# Reshaping an antibody interface against a ChrR cupin-like protein

The starting design was an antibody Fv, modelled with loops from both VH and VL resting on the strands and loops of a bacterial ChrR cupin-like domain-containing protein.

Target sequence: MNKVNCMYPESLDWKAVDEGVEMAILRFEPGEVRALLRFAQGKGYPRHRHPEGEEVFVIDGIYEDMGVSYGPGSYLYYPPNSDHAPTSPTGCTILVISPVSPIKI

Starting design: VH: QVQLKQSGPGLVQPGGSLSITCTVSGFSLTDHAIHWVRQSPGKGLEWLGVIWRLGTLYYNTPFTSRLSINKDNSKSQVFFKMNSLQSNDTAIYYCARLAISPFDTIEYWGQGTLVTVSA VL: DIQMTQSPVILSVSPGERVSFSCRASQSVIIWLHWYQQRTNGSPRLLIKYIYMQASGIPSRFSGSGSGTDFTLSINSVESEDIADYYCQQGLSTTTTFGAGTKLELK

The predicted pose of the binder on its target:
């Protein structure tokens, strides 16, 4: 029987990727990142674009984007070339799944 | 076009101070951090510090007592100052916009500033 | 600090040969491993990010591999324009660190 791969919360390696925003890699396959992002209260990720799209699932706290607030259990799909600058008034933790394409100018 | 242009070369006396201005174009300093890296024959590439887009600073531990980084967002300028230079601080100093997450796709480096500390 | 050890110091190869550069981290850097090329009098140029992803405009002959603490940059068929120094960098910690570099030269 194949065993389940498990990552425990206390063993996650958090890296700061912007002011008040940390990332922990859960799984990285060629061309796709599965990660947790953790926003400190009042912080957010700067405006950026997802050439191949992005999926977001809100685990805890309030995730805010384009004037809309999303609480735990919310699922968001950002289609290719979406441009946004999400924030969190409360602090939040989200699951992100995003294709990671070869670098383009 | 994204560019980082650095002020020109410097000659510094031992114990003196170094100042470099990095002027950016094609992006806003409110959207990106600027990192500083130097390169010397003896130590190769050394990361010196970063000013994050909202102004938070992190300096590499050996430099915390003598390094000062500031910026003016409206002028698109980042200011690097280092005090108490010695001969082993002779290096090429770079400002750079580094890719720091899998979602960042492109990196840009300044042309470098040669700094010579003469006895 | 995470220490990055590159080997060998110098690689001498004939044009058209396959070459590999070695980089070892003192602890796991997960996916935060990048490779840079630096030609004489040039600024560092990102070649490979996140172990294996080619940067924009990088020829397909460059590839990266590895995991955890051991990483390899490969050039499938070396060309004269590839004469340069090559550096690995860990980006896991805020205090990012570079290897000492490997010089590529042609015979």
């Amino acid at each position: 029987m194949n065993k389940v791969n498990c990552m425990y919360p206390e063993s996650l390696d958090w890296k700061a990727v912007d002011e008040g925003v940390e990332m922990a890699i859960l799984r990285f396959e060629p061309g796709e990142v599965r990660a947790l992002l953790r926003f400190a209260q009042g912080k957010g990720y700067p405006r950026h674009r997802h050439p191949e799209g992005e999926e977001v699932f809100v685990i805890d706290g309030i995730y805010e984007d384009m004037g809309v607030s999303y609480g735990p259990g919310s699922y968001l799909y950002y289609p290719p070339n979406s441009d946004h600058a999400p924030t969190s008034p409360t602090g939040c933790t989200i699951l992100v799944i995003s294709p990671v394409s070869p670098i383009k100018i | 076009q994204v560019q980082l242009k650095q002020s020109g070369p410097g000659l510094v006396q031992p114990g003196g101070s170094l100042s470099i201005t990095c002027t950016v174009s094609g992006f806003s300093l409110t959207d990106h951090a600027i990192h500083w890296v130097r390169q010397s024959p003896g130590k190769g590439l050394e990361w010196l510090g970063v000013i994050w887009r909202l102004g938070t600073l992190y300096y590499n531990t050996p430099f915390t007592s003598r390094l000062s980084i500031n910026k003016d967002n409206s002028k698109s300028q980042v200011f690097f100052k280092m005090n108490s230079l010695q001969s082993n601080d002779t290096a090429i100093y770079y400002c750079a916009r580094l890719a720091i997450s899998p979602f960042d796709t492109i990196e840009y480096w300044g042309q470098g500033t040669l700094v010579t500390v003469s006895a | 600090d995470i220490q990055m050890t590159q080997s060998p110091v110098i690689l001498s190869v004939s044009p058209g040969e396959r070459v590999s550069f070695s980089c070892r981290a003192s602890q796991s850097v997960i996916i935060w491993l990048h490779w840079y090329q630096q030609r004489t009098n040039g600024s560092p140029r990102l070649l490979i990010k996140y172990i294996y992803m080619q940067a924009s405009g990088i020829p397909s002959r460059f590839s990266g591999s590895g995991s955890g603490t051991d990483f390899t940059l490969s050039i499938n068929s070396v060309e004269s324009e590839d004469i340069a120094d090559y550096y690995c960098q860990q980006g896991l910690s805020t205090t990012t660190t570079f290897g000492a570099g490997t010089k590529l030269e042609l015979k």

Numbering is sequential along each chain, rather than by an antibody scheme. All structures and outcomes here are computed predictions, and none was tested experimentally.

CDR-H2 lay against target Val17, Asp18 and Glu19, with VH Arg53 forming a salt bridge to Asp18. In CDR-H3, VH Phe103 touched target Met23, Val33, Val96 and Ser98. The VL loops covered target Asp13, Lys15, Ile25 and the stretch from Phe28 to Pro30. Each trial made replacements in the working design, meaning the best design up to that point.

## CDR-H3 and the surrounding loops

In trial 1, the VH Leu54Asp/Pro102Tyr and VL Tyr50Phe variant showed far poorer predicted binding. VH Leu54 had rested on target Glu19, VH Pro102 on Met23 and Val33, and VL Tyr50 on Phe28. The variant could not be placed reliably, so its contacts were unknown. Aspartate may have repelled Glu19, or tyrosine may have crowded the proline's site.

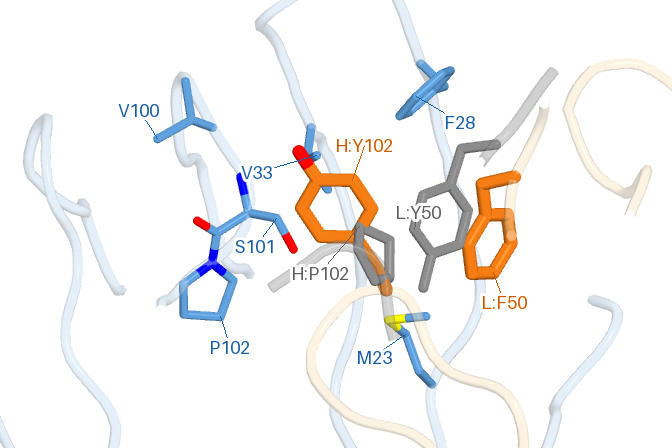
VH Pro102Tyr and VL Tyr50Phe near target Met23, Phe28 and Val33, with old side chains gray, new ones orange and target residues blue. Dashes in these pictures mark polar contacts in a single prediction; some don't hold up in repeat predictions, and the text doesn't count them.

The binder bearing VL Ile31Asp/Tyr52Trp/Leu92Phe, in trial 2, was predicted to hold the target far less well than the working design. VL Ile31 had lain against target Ile25 and Phe28, VL Tyr52 had hydrogen-bonded to the Glu29 backbone, and VL Leu92 had only grazed Lys15. No dependable pose emerged. Placing a charge against two hydrophobic side chains was one plausible cost.

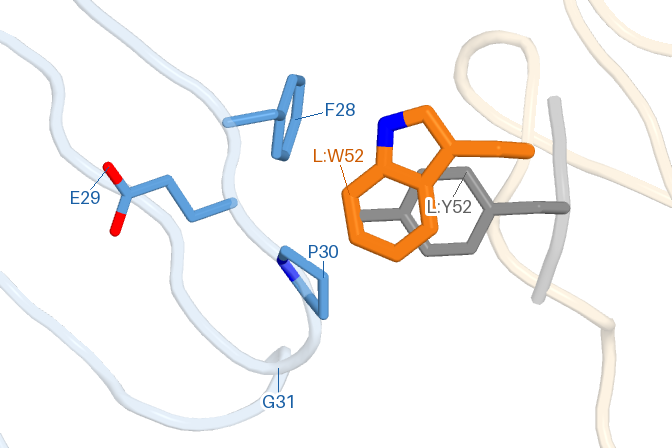
VL Tyr52Trp beside target Phe28, Glu29 and Pro30.

For VH Ser101Gly/Phe103Leu, in trial 3, the computed verdict was improved binding. VH Ser101 had touched target Val17 and hydrogen-bonded to Tyr45, whereas glycine made no lasting contact. The pose shifted, and VH Leu103 exchanged the phenylalanine's partners for target Tyr45, Pro46, His48, Pro102 and Lys104.

The backbones of VH Asp31 and Gly55 gained hydrogen bonds to target Lys104 and Glu19, respectively. VH Pro102 took over from VH Ile100 against target Val17, and VH Arg53 lost its bond to the target Gly44 backbone. A flexible glycine and a smaller hydrophobic residue may together have let the loop settle differently. Both replacements were carried forward.

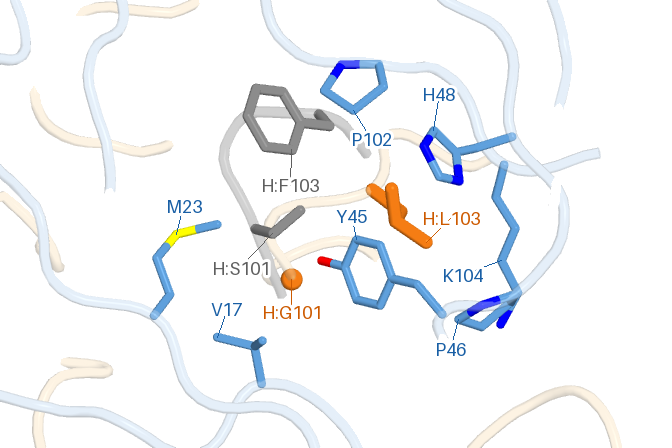
VH Ser101Gly/Phe103Leu among target Val17, Tyr45, Pro46, His48, Pro102 and Lys104.

In trial 4, VH Thr56Lys/Leu103Phe/Asp104Pro yielded a far looser binder in the prediction, with no trustworthy pose. VH Thr56 had hydrogen-bonded to target Glu19, and the backbone of VH Asp104 had paired with that of target Pro102 and Lys104. Proline lacks an amide hydrogen and restricts the backbone, so it may have disrupted this pairing. Phenylalanine at VH 103 had been accommodated in the starting pose, but might have fitted the leucine's new site poorly.

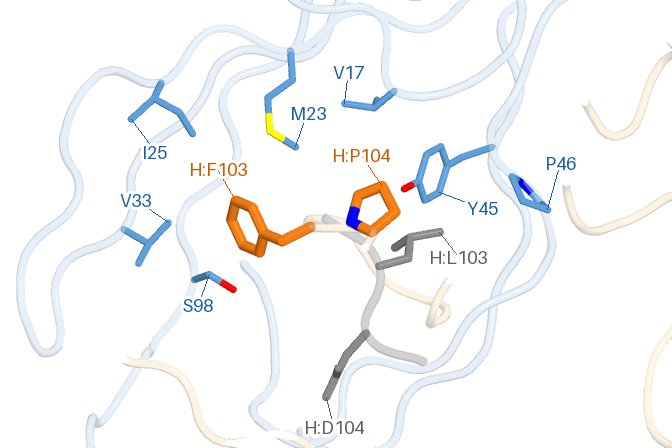
VH Leu103Phe/Asp104Pro with target Met23, Val33, Tyr45 and Pro46.

## CDR-H2 and the VL aromatic residues

The VH Trp52Leu and VL Leu92Arg variant of trial 5 showed essentially unchanged predicted binding. VH Trp52 had spanned target Ala16 through Glu19, while leucine reached only Glu19. VL Arg92 turned a marginal position into a salt bridge with target Asp13. Meanwhile, VH Asp104 traded its backbone pairing for a salt bridge to target Lys104, VH Leu103 bonded to that residue's backbone, and VH Thr105 met target Ile103. Gains and losses may have cancelled, and the replacements were not kept.

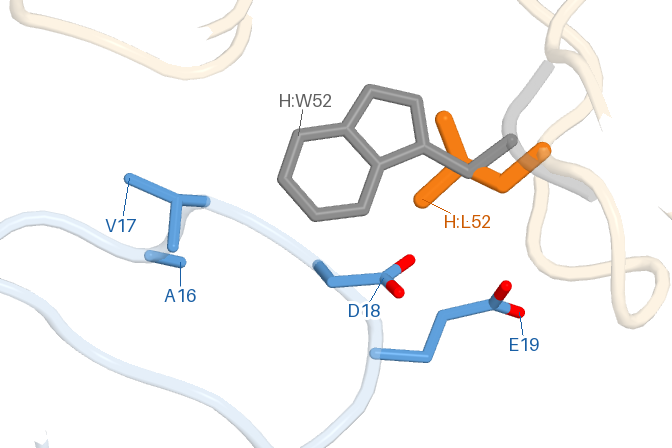
VH Trp52Leu against target Ala16, Val17, Asp18 and Glu19.

In trial 6, the binder bearing VH His32Tyr/Arg53His/Leu103Lys was expected to stick far worse than the working design. VH His32 had touched target Lys104, and VH Arg53 had paired with Asp18. The new arrangement was uncertain, but histidine, shorter and mostly neutral, would probably sustain that salt bridge poorly. Lysine at VH 103 would also bring a positive charge into largely nonpolar packing near target Lys104.

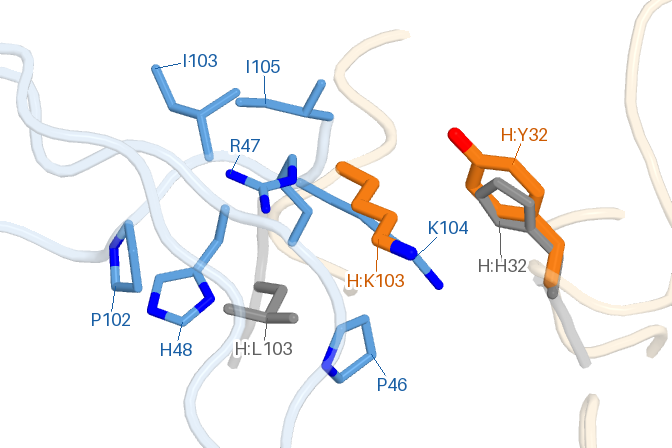
VH His32Tyr/Leu103Lys laid onto the earlier design's pose, near target Pro46, His48 and Lys104.

The predicted verdict on VH Arg53Asn with VL Tyr52Leu, in trial 7, was much worsened binding. No convincing complex was found. Neutral asparagine could not reproduce the salt bridge to target Asp18, and leucine lacked the ring and hydroxyl with which tyrosine had engaged target Phe28, Glu29 and Pro30. Either loss could have accounted for the result.

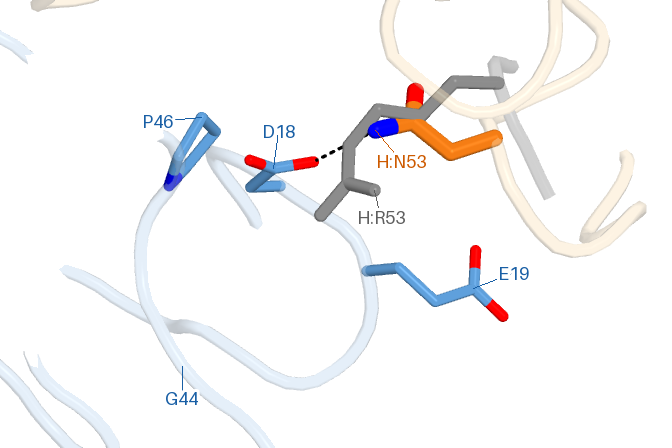
VH Arg53Asn near target Asp18, Glu19, Gly44 and Pro46.

Applied in trial 8, VL Trp32Asp/Tyr50Val gave a far weaker modelled binder. VL Trp32 had covered target Lys15, Met23 and Ile25. Aspartate formed a salt bridge with Lys15 but gave up both hydrophobic partners, while VL Val50 still reached Phe28. VL Leu92 gained packing against Lys15, and VL Gly91 lost its backbone hydrogen bond to it. The new charge pair apparently could not make up for that bond and the two missing aromatic side chains.

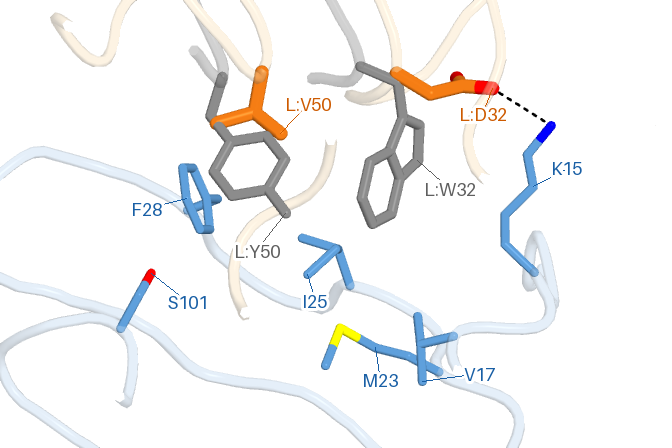
VL Trp32Asp/Tyr50Val with target Lys15, Met23, Ile25 and Phe28.

## The turn around target Glu19

In trial 9, the VH Leu54Val/Gly55Asn and VL Tyr50Phe variant showed much poorer computed binding and had no reliable pose. The backbones of VH Leu54 and Gly55 had both hydrogen-bonded to target Glu19, and adding a beta-branched valine or removing glycine could have distorted this turn. VL Tyr50Phe, which removed a hydroxyl near target Phe28, again came with other replacements, so its own effect remained unknown.

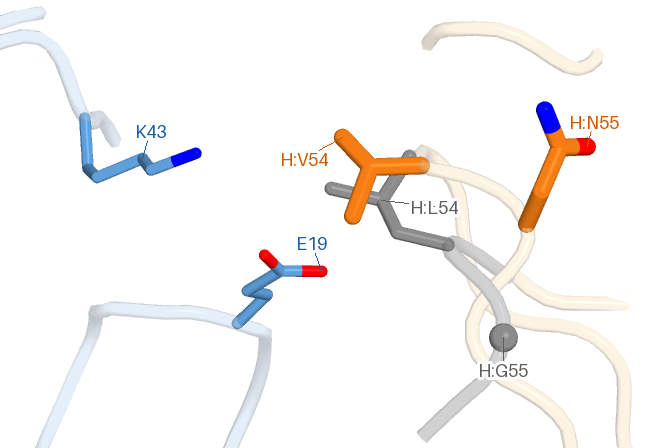
VH Leu54Val/Gly55Asn near target Glu19 and Lys43.

The binder carrying VH Leu54Ile/Leu103Thr, in trial 10, was predicted to grip far less well than the working design. Its contacts could not be established. Both new side chains branch close to the backbone, which may have strained their loops. Threonine also offered less hydrophobic surface to the site around target Tyr45 and Pro46, and isoleucine may have fitted less well beside Glu19.

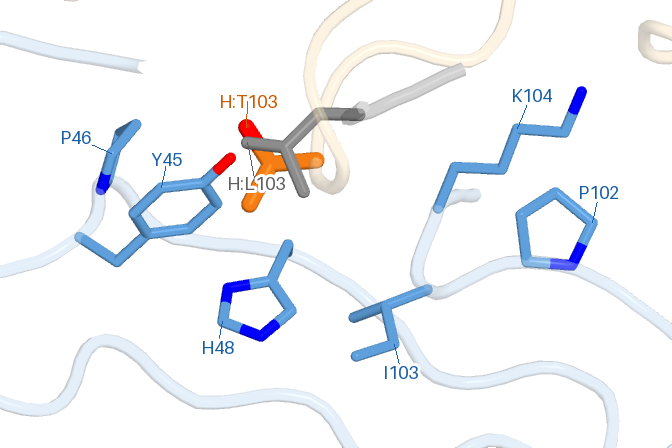
VH Leu103Thr among target Tyr45, Pro46, His48, Pro102 and Lys104.

For trial 11, VH Thr56Asn/Leu103Thr with VL Ile30Lys, the modelled verdict was greatly worsened binding. VH Thr56 had bonded to target Glu19, and VL Ile30 had touched Asp13. Lysine might in principle have paired with Asp13, but there was no credible pose to show it. The recurrence of VH Leu103Thr cast suspicion on that replacement without isolating it.

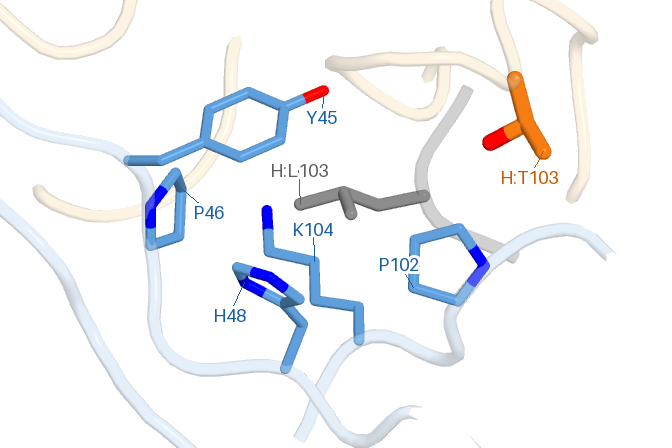
VH Leu103Thr laid onto the earlier design's pose, beside target Tyr45, Pro46 and His48.

In trial 12, VH Leu54Arg with VL Tyr52Phe yielded a much looser predicted binder, whose position on the target was unresolved. Arginine near target Glu19 looked complementary in charge, yet acidic, branched and basic substitutes for VH Leu54 had now all appeared in poorer variants. Leucine's shape may therefore have mattered, although it was never replaced alone. Phenylalanine also lacked the hydroxyl for bonding to the target Glu29 backbone.

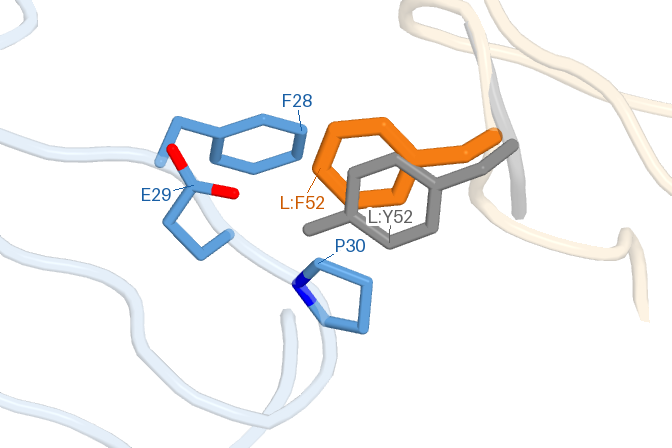
VL Tyr52Phe beside target Phe28, Glu29 and Pro30.

## The surfaces around target Lys15, Phe28 and Lys104

The VH His32Tyr and VL Met53Gln/Gly91Asp variant of trial 13 showed better predicted binding. Like their predecessors, VH Tyr32 lay against target Lys104 and VL Gln53 against Phe28. VL Asp91 retained the backbone hydrogen bond to target Lys15 and added a salt bridge to it. Unlike the charge pair in trial 8, this one left VL Trp32 in place. It offered the most visible explanation, although no replacement was isolated, and all three entered the working design.

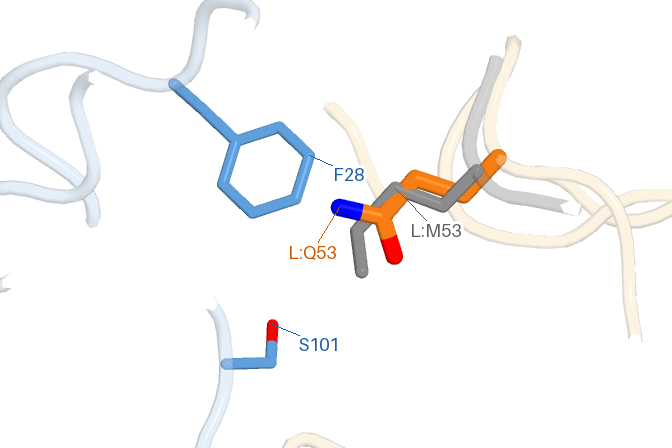
VL Met53Gln near target Phe28 and Ser101.

In trial 14, the binder bearing VH Asp104Tyr and VL Tyr50Gly/Leu92Pro was computed to stick far worse than the new working design, and it could not be positioned with confidence. Tyrosine may have disturbed the backbone pairing of VH 104 with target Pro102 and Lys104, while glycine removed a ring that had met Phe28. VL Leu92 had hardly reached the target, but proline there could have bent the loop carrying VL Asp91.

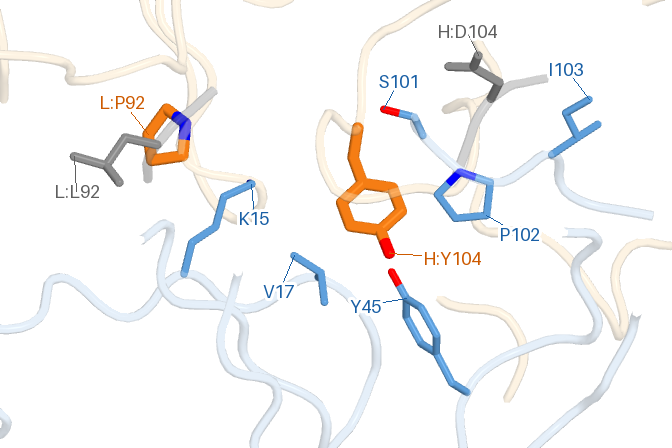
VH Asp104Tyr and VL Leu92Pro laid onto the earlier design's pose, with target Lys15, Pro102 and Ile103.

The computed verdict on VH Thr56Ser with VL Tyr50Thr/Tyr52Trp, in trial 15, was worsened binding. Serine kept the bonds to target Glu19, threonine still touched Phe28, and tryptophan still covered Phe28 through Pro30. Elsewhere, VH Arg53 regained packing on target Asp18 and its bond to Gly44, and VH Ile100 replaced VH Pro102 against Val17. VH Trp52 lost target Ala16, and VH Leu103 lost Tyr45. These mixed changes did not clearly explain the decline, and the variant was set aside.

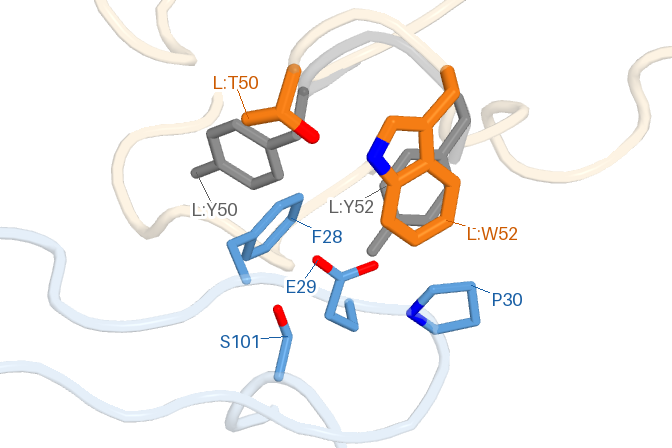
VL Tyr50Thr/Tyr52Trp against target Phe28, Glu29 and Pro30.

## The whole interface

The best design came from trial 13 and was predicted to bind far better than the start, with a confidently modelled interface. It carried VH His32Tyr/Ser101Gly/Phe103Leu and VL Met53Gln/Gly91Asp.

Final design: VH: QVQLKQSGPGLVQPGGSLSITCTVSGFSLTDYAIHWVRQSPGKGLEWLGVIWRLGTLYYNTPFTSRLSINKDNSKSQVFFKMNSLQSNDTAIYYCARLAIGPLDTIEYWGQGTLVTVSA VL: DIQMTQSPVILSVSPGERVSFSCRASQSVIIWLHWYQQRTNGSPRLLIKYIYQQASGIPSRFSGSGSGTDFTLSINSVESEDIADYYCQQDLSTTTTFGAGTKLELK

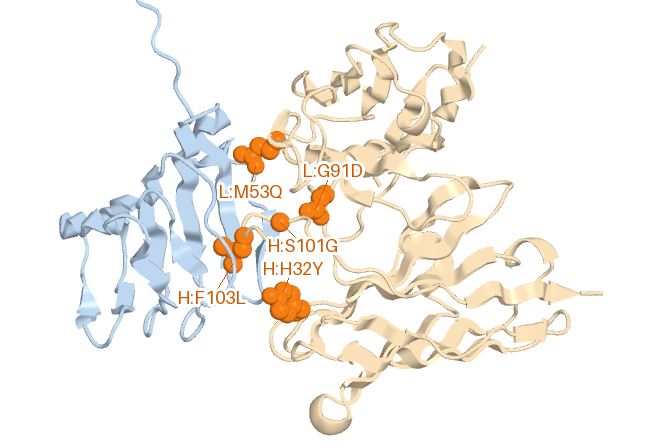
The final complex, with the target pale blue, the binder pale orange and side chains that differ from the start as orange spheres.

At the target's acidic Asp18 and Glu19, the predictions favored arginine at VH 53 and a Leu54, Gly55, Thr56 turn offering backbone hydrogen bonds. VH Trp52 added broad packing, though leucine was tolerated there alongside VL Arg92. In CDR-H3, they favored glycine at VH 101 together with a medium-sized hydrophobic leucine at VH 103, set against target Tyr45, Pro46 and His48, while VH Asp104 paired with the backbone near the target's C-terminus.

On the VL side, the predictions favored hydrophobic Ile31 and aromatic Trp32, Tyr50 and Tyr52 over target Met23, Ile25, Phe28 and Pro30, with an acidic residue at VL 91 facing Lys15. They disfavored variants that put charged or polar residues at VL 31, VL 32 or VH 103, removed VH Arg53, altered the CDR-H2 turn or introduced proline into either CDR3. Because every trial combined replacements, these preferences were inferences from groups of changes. Overall, predicted binding was best when a salt bridge was added with the surrounding packing and backbone hydrogen bonds left in place.